# Nanobody variants against the sulfurtransferase GlpE

The target was the thiosulfate sulfurtransferase GlpE from Peptostreptococcaceae.

Target sequence: MLIMNVNILNSRKISEMVKNNEFKLIIDLREEELYLVGHLPEAVNIPTGEINDNLEHIRSITNEGILLYCANGNQSVTVGKVLLLDGFNNIYSLANGIKNYKYELYK

Starting nanobody sequence: EVQLVESGGGLVQPGRSLTLSCAASGFSVSTTLMGWYRQAPGKQRELVAAMLYDKYQYADSVKGRFTISRDNAKNSIYLQMNSLRPEDTALYYCAAEVDIGLPFDYWGQGTQVTVSS

Folding the sequences together gives this model.
């Protein structure tokens, strides 16, 4: 079955899944300067414009169980669809982006 | 207003080819997740091909036989169907995910493909 759905989850559910180590990779799609100010626990920074150049690197880590987030939630959904079309599975996005994330951020 | 209009369906013999077209208006196919669904009588609707930008994917049942493509100047997508089989008989729909975060939310009315001797 061909599935093109990105799983868009709210701040509470995402925070629970982060605490339970349910994501195999967490990608912060924002520019580095925003990432350095604060990011989700365990997140790596790959700005949206660098995703295509990093697809094989991402795949070397996992082809599924990936959380993507950006500032407001729009770019992460689009990038998620690009990943699904490139053969990745079980892609998640943080609803309304990190600006609405109500839990602890790391530096 | 968002509209999707399919064309190109018909009755064809097994082993032959057919090209479906979908003309879109109210949004750009070049930046929108587009898909072809089909529904055979008594079966659930299934996604057979999808594309976004330069990425595309196919259901296993049609890989190697069907090709999705896009013409940005005509704001249209196509489904080239080769080596048609009786099990490809279905009503084929063009679909789009125009609103971000919603699963395929706009649909054409469908075009019938019948593969029979």
């Amino acid at each position: 079955m061909l599935i093109m759905n990105v799983n868009i989850l709210n701040s509470r559910k995402i925070s629970e899944m982060v605490k339970n180590n349910e994501f195999k990779l967490i990608i912060d799609l924002r520019e580095e300067e925003l990432y350095l100010v604060g990011h989700l626990p365990e997140a790596v920074n790959i700005p949206t414009g660098e995703i295509n150049d990093n697809l094989e690197h991402i795949r070397s880590i996992t082809n599924e169980g990936i959380l993507l987030y950006c500032a407001n939630g729009n770019q992460s959904v689009t990038v998620g669809k690009v990943l699904l079309l490139d053969g990745f599975n079980n892609i998640y996005s943080l609803a309304n982006g990190i600006k609405n994330y109500k839990y602890e951020l790391y530096k | 207003e968002v509209q999707l209009v399919e064309s190109g369906g018909g009755l064809v013999q097994p082993g032959r080819s057919l090209t479906l077209s979908c003309a879109a208006s109210g949004f750009s196919v070049s930046t929108t997740l587009m898909g072809w669904y089909r529904q055979a009588p008594g079966k659930q609707r299934e996604l057979v091909a999808a594309m976004l930008y330069d990425k595309y994917q196919y259901a296993d049942s049609v890989k190697g036989r069907f090709t999705i493509s896009r013409d940005n100047a005509k704001n249209s997508i196509y489904l080239q169907m080769n080596s048609l089989r009786p099990e490809d008989t279905a009503l084929y729909y063009c679909a789009a995910e125009v609103d971000i975060g919603l699963p395929f939310d706009y649909w054409g009315q469908g075009t019938q493909v019948t593969v029979s001797s």

The site lay mainly on a target helix bearing N74, V77, T78, K81, V82, L85 and D86, and on the target's N-terminal segment, including M1, L2 and M4. Residues are numbered sequentially along each chain, without an antibody numbering scheme. All structures and effects on binding described here were computed, and none was measured at the bench.

Each design added one mutation to the running best. At first this was the starting nanobody, which could not be placed reliably on the target.

## Side chains in CDR1 and CDR2

L to I at position 33, in CDR1, underperformed the starting nanobody in silico. Isoleucine keeps the size and hydrophobicity of leucine but branches closer to the backbone. Neither design had a dependable pose, so no contact could explain the difference.

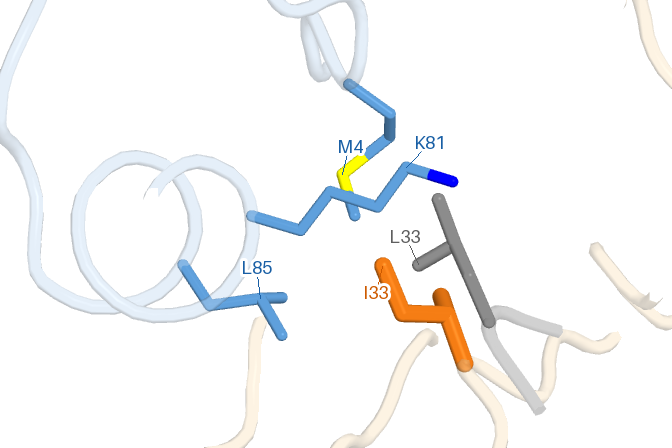
L to I at position 33, with the old side chain in gray, the new one in orange, and target M4, K81 and L85 in blue. In every panel, a dashed line is a polar contact in that particular model; the description keeps to bonds found in a majority of the models.

Y to L at position 53, in CDR2, was predicted to destabilize the complex. The mutation exchanged an aromatic ring and its hydroxyl for a smaller aliphatic group. The binding geometry remained uncertain, leaving the cause open, and tyrosine stayed.

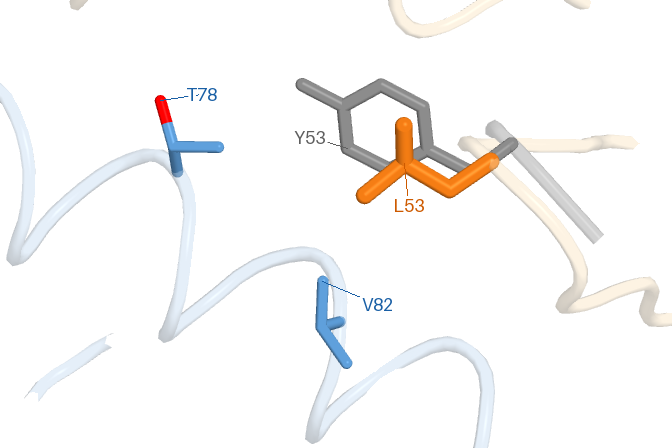
Y to L at position 53, with target T78 and V82.

With L to I at position 52, the design also underperformed in silico. Only the branching of this CDR2 side chain changed, and there were no trustworthy contacts to compare. The starting nanobody remained the running best.

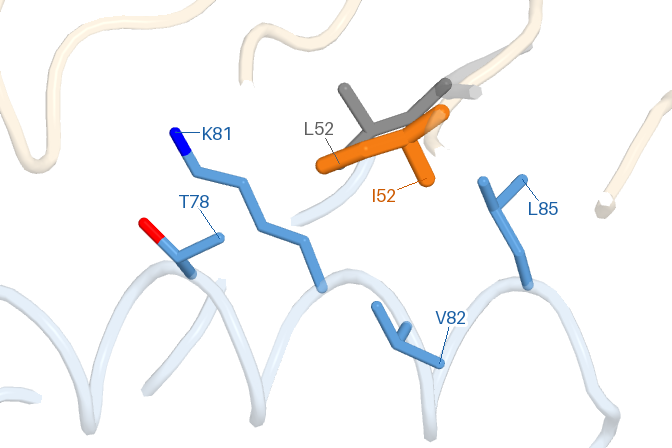
L to I at position 52, with target T78, K81, V82 and L85.

## The CDR3 loop

G to H at position 101 outperformed the starting nanobody in silico and was carried forward. The complex now had a well-defined pose, in which histidine rested against target N74 and hydrogen-bonded to it. Glycine has no side chain to offer an asparagine amide, so the polar ring plausibly anchored the loop. Reduced backbone flexibility may also have helped.

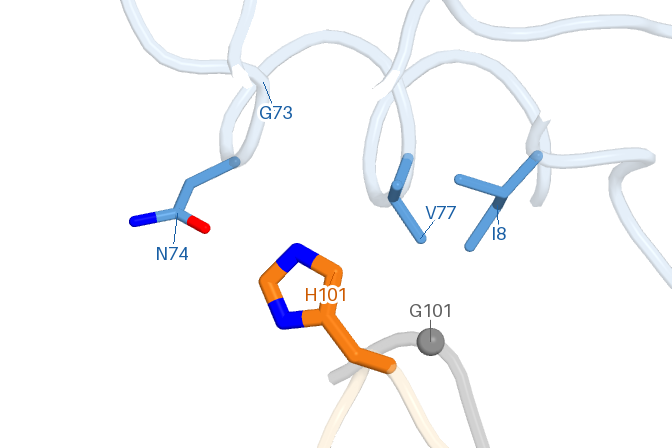
G to H at position 101, with target I8, G73, N74 and V77.

On that background, I to T at position 100 was predicted to destabilize the complex and was dropped. Isoleucine had packed against target N74 and made a backbone hydrogen bond to target K81. With threonine, the pose became uncertain, suggesting that a smaller, more polar side chain supplied too little packing.

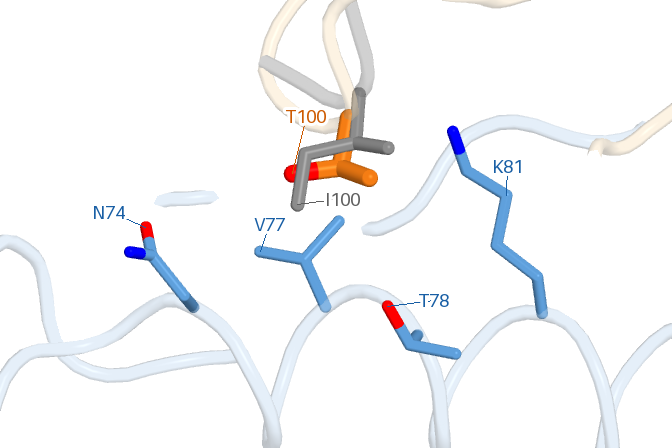
I to T at position 100, with target N74, V77, T78 and K81.

P to D at position 103 underperformed the running best in silico. Proline had only grazed target N5, yet the mutant had no clear placement. So slight a contact hardly explained the result. Loss of proline's rigidity or the added charge may have disturbed the loop.

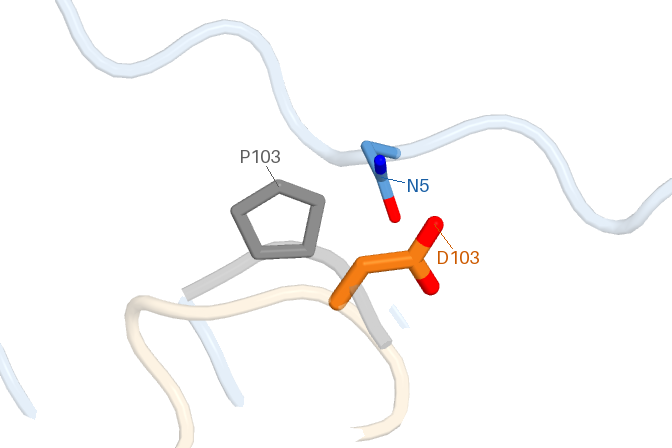
P to D at position 103, with target N5.

## Around target M4 and the helix face

L to F at position 33 was predicted to stabilize the complex, and this design became the running best. Leucine had contacted target K81 alone, whereas phenylalanine reached M4 and L85 as well. The larger ring appeared to bridge nonpolar surfaces on the helix and the N-terminal segment. Meanwhile, binder I100 gained packing against target V77 and lost its backbone hydrogen bond to K81.

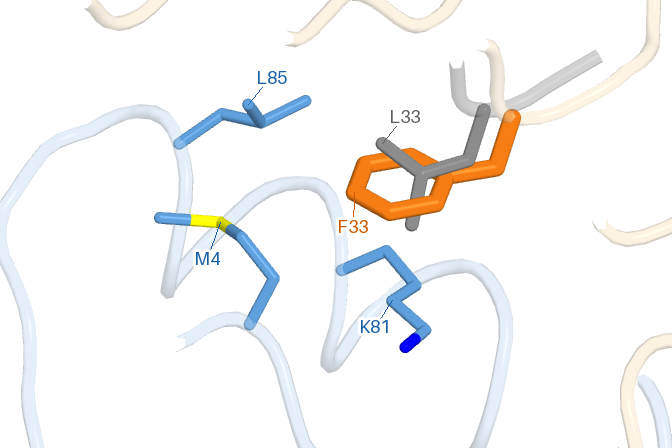
L to F at position 33, with target M4, K81 and L85.

Q to E at position 57, in CDR2, underperformed in silico, so glutamine was retained. Both side chains lay against target L2, M4 and L85. With shape and contacts nearly unchanged, the likely cost was holding a negative charge among hydrophobic residues.

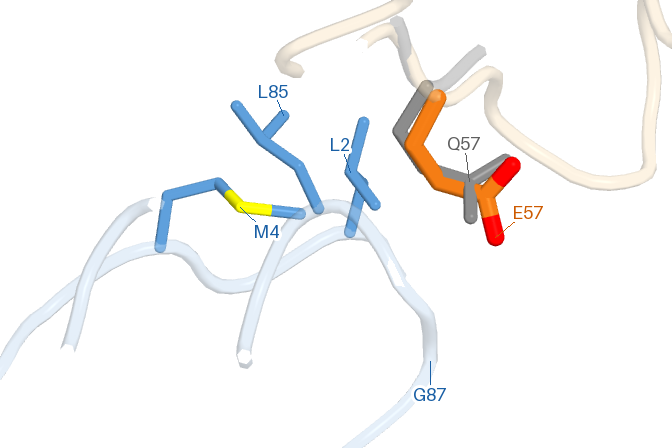
Q to E at position 57, with target L2, M4, L85 and G87.

I to E at position 100 was predicted to destabilize the complex severely. Isoleucine had been resting on target V77, and the glutamate design had no reliable pose. Together with the threonine result, this suggested that the helix favored a nonpolar partner here.

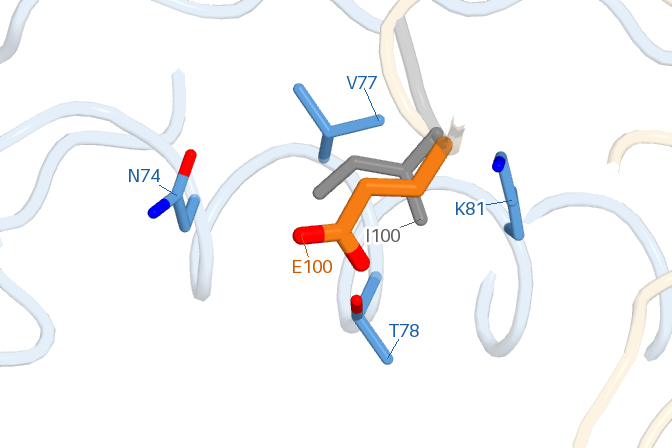
I to E at position 100, with target N74, V77, T78 and K81.

L to D at position 52 underperformed by a wide margin in silico, leaving the running best unchanged. Leucine had made only glancing contact with target T78, K81, V82 and L85, but with aspartate the nanobody could no longer be placed with confidence. Since isoleucine had also fared worse, leucine's shape may have mattered along with its lack of charge.

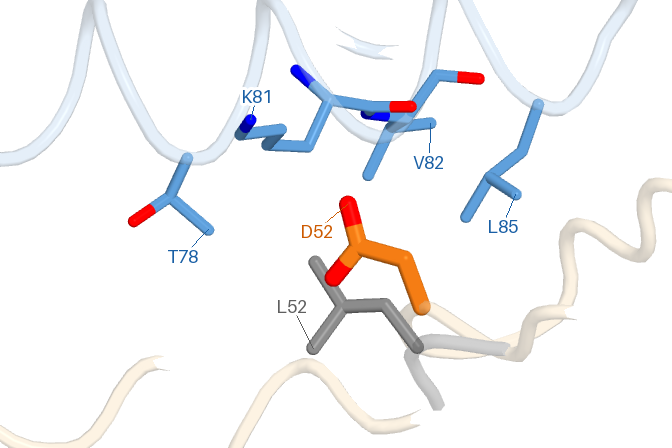
L to D at position 52, overlaid on the earlier design's pose, with target T78, K81, V82 and L85.

## Near target L2 and K81

A to V at position 59, in CDR2, outperformed the running best in silico and replaced it. Alanine had scarcely reached target L2, while valine packed against it, probably because its extra methyl groups closed a hydrophobic gap. In CDR3, binder H101 also gained a hydrogen bond to the backbone of target G73.

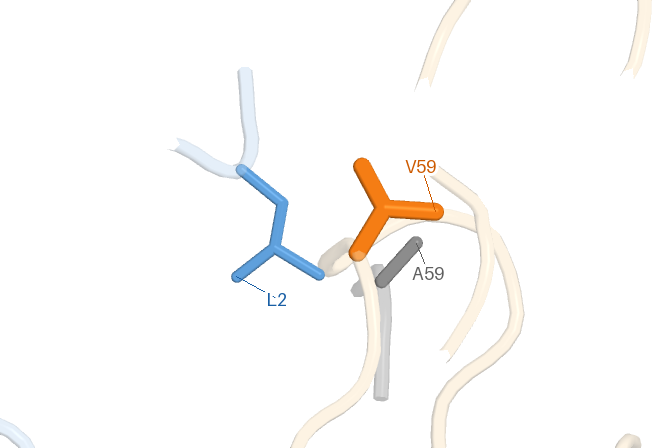
A to V at position 59, with target L2.

For E to W at position 97, in CDR3, the prediction was a strongly destabilized complex. Glutamate had formed a salt bridge with target K81, and the tryptophan design lacked a credible pose. Losing the charge pair, adding a bulky ring, or both could have been responsible. Glutamate was kept.

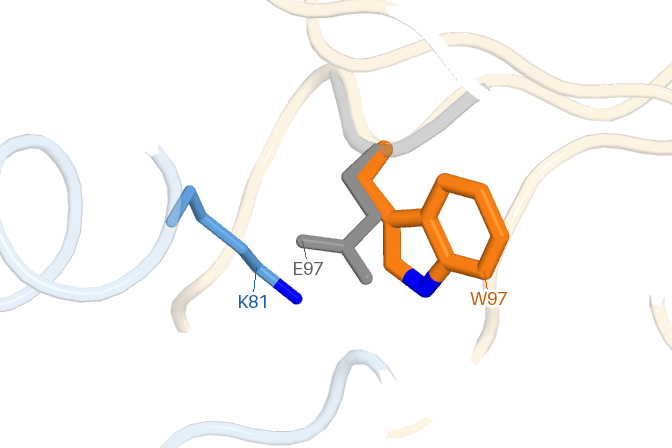
E to W at position 97, overlaid on the earlier design's pose, with target K81.

Y to H at position 58, in CDR2, was predicted to stabilize the complex and joined the running best. Both residues merely brushed target L2, so the local contacts did not explain the gain. Binder I100 picked up packing against target T78, which may have reflected a small shift in how the nanobody sat.

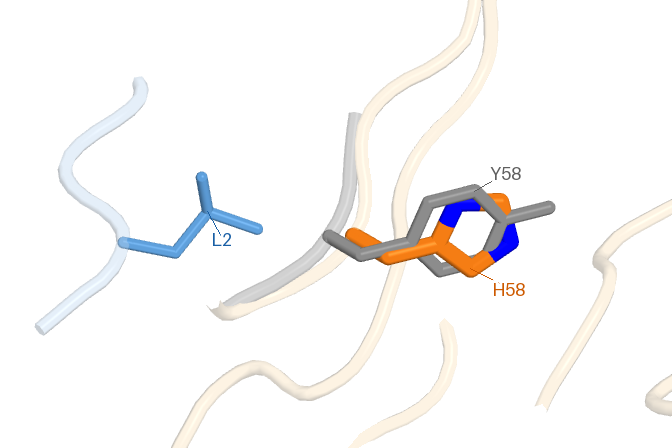
Y to H at position 58, with target L2.

## The surroundings of target L85

M to L at position 51, in CDR2, greatly underperformed in silico and was set aside. Either side chain made only marginal contact with target L85. Elsewhere, binder V59 lost its packing against target L2, and binder I100 traded target T78 and K81 for N74. Methionine may therefore have supported the loop arrangement that positioned other residues.

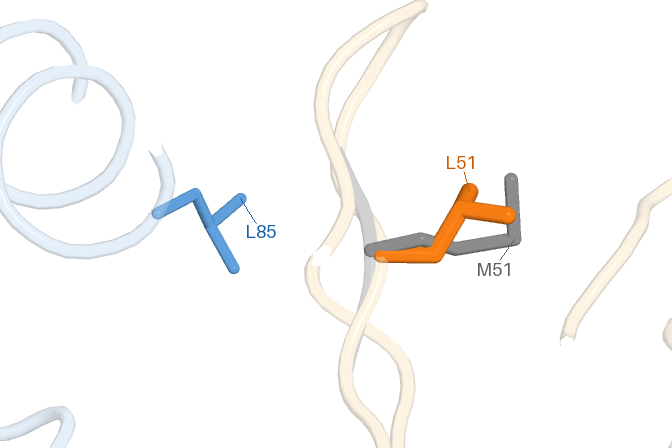
M to L at position 51, with target L85.

F to R at position 33 was predicted to destabilize the complex sharply. Arginine kept the packing against target K81 and L85 and hydrogen-bonded to N5 and the backbone of M4, but no longer packed against M4. Binder L52 gained contacts with target K81 and V82, and binder K55 with target D86. However, binder L47, Q57 and V59 all lost their packing against target L2. The new contacts apparently could not make up for the lost hydrophobic hold on the N-terminal segment.

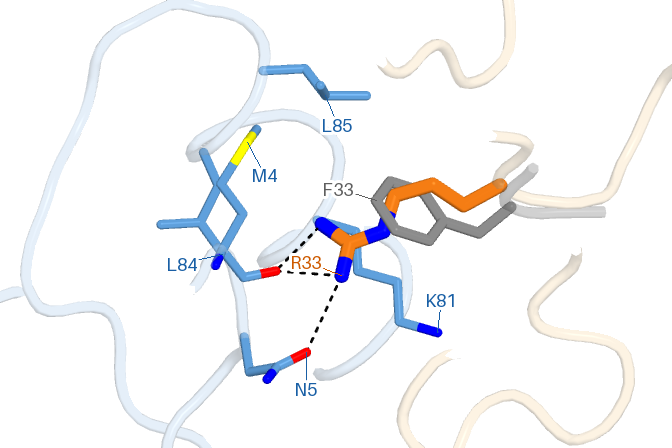
F to R at position 33, with target M4, N5, K81, L84 and L85.

F to L at position 33, which restored the starting residue, underperformed the running best in silico. Leucine reached target M4 and K81 but missed L85. Binder Q57 lost contact with target M4, and binder I100 shifted from target T78 and K81 to N74. Phenylalanine stayed, its broad ring seemingly better able to span this patch.

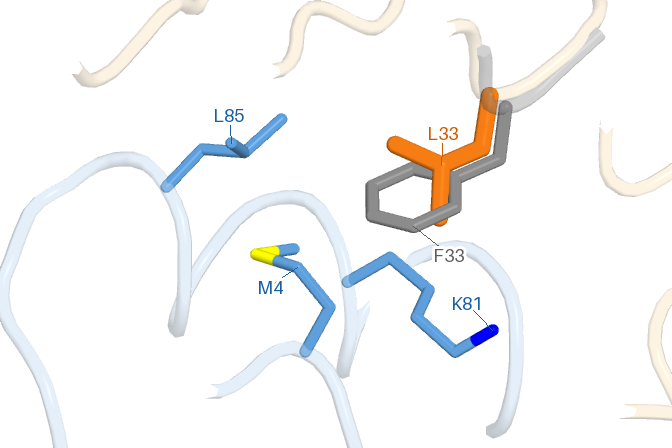
F to L at position 33, with target M4, K81 and L85.

With M to Y at position 51, the design underperformed heavily in silico. Methionine had only skimmed target L85, yet tyrosine left the pose unresolved. As with leucine, a poor fit within the nanobody was a possible cause, and the flexible, unbranched methionine was retained.

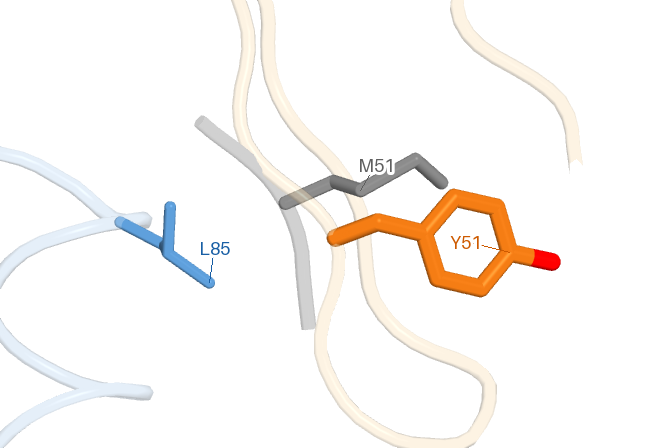
M to Y at position 51, with target L85.

## CDR3 at the start of the helix

H to Y at position 101 roughly matched the running best in silico. Histidine had packed against target N74 and hydrogen-bonded to it. Tyrosine instead lay against target I8, G73 and V77 and hydrogen-bonded to the backbones of G73 and N96. Binder I100 gained target N74 but lost T78 and K81, which may have offset the new contacts. Histidine stayed in place.

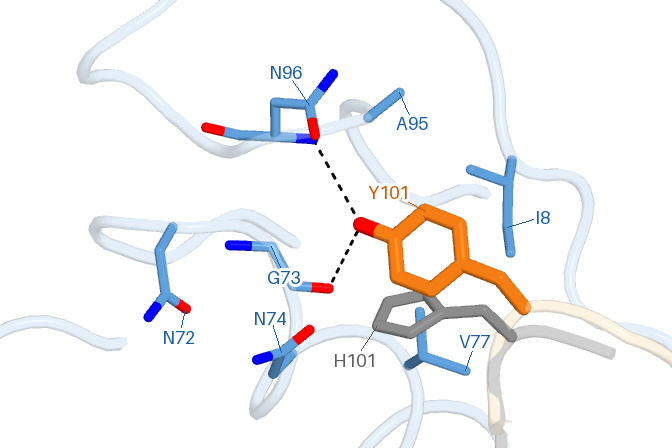
H to Y at position 101, with target I8, N72, G73, N74, V77, A95 and N96.

## The whole interface

The best design of the series carried L to F at position 33, Y to H at position 58, A to V at position 59 and G to H at position 101. It far outperformed the starting nanobody in silico, and its interface was predicted with confidence.

Best design sequence: EVQLVESGGGLVQPGRSLTLSCAASGFSVSTTFMGWYRQAPGKQRELVAAMLYDKYQHVDSVKGRFTISRDNAKNSIYLQMNSLRPEDTALYYCAAEVDIHLPFDYWGQGTQVTVSS

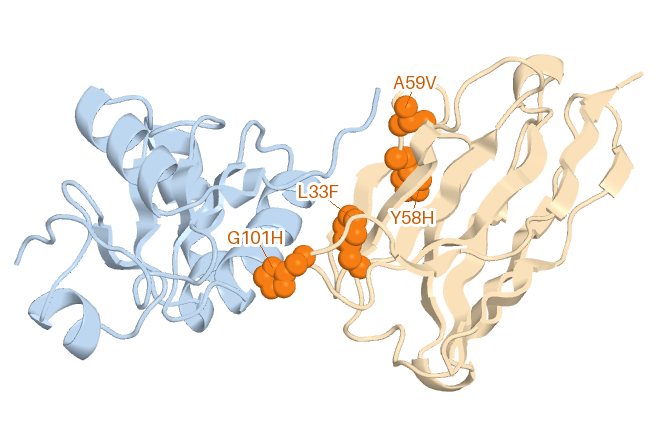
The whole complex, with the target in pale blue, the binder in pale orange, and side chains that differ from the start as orange spheres.

The predictions favored a binder that covered both the target's N-terminal segment and its helix. Binder F33 joined the two through target M4, K81 and L85, and its aromatic ring was preferred to leucine or arginine. Binder V59 supplied a compact hydrophobic group for target M1 and L2, while neutral Q57 lay against target L2, M4 and L85. The binder's framework residue L47, which was not varied, also covered target L2 and M4.

Along the helix, the predictions favored an acidic binder residue at position 97 to pair with target K81, and a hydrophobic one at position 100 against target V77, T78 and K81. Position 101 suited a ring able to hydrogen-bond, with histidine and tyrosine about equal. Binder Y53 contacted target T78, and binder K55, also not varied, lay across target V82 and L85 and formed a salt bridge with D86.

The predictions disfavored negative charge at binder positions 52, 57, 100 and 103, and extra hydrogen bonds gained at the expense of packing against target L2 and M4. They also favored keeping binder M51, L52 and P103, where every replacement tried underperformed in silico even though the original residues made little contact with the target.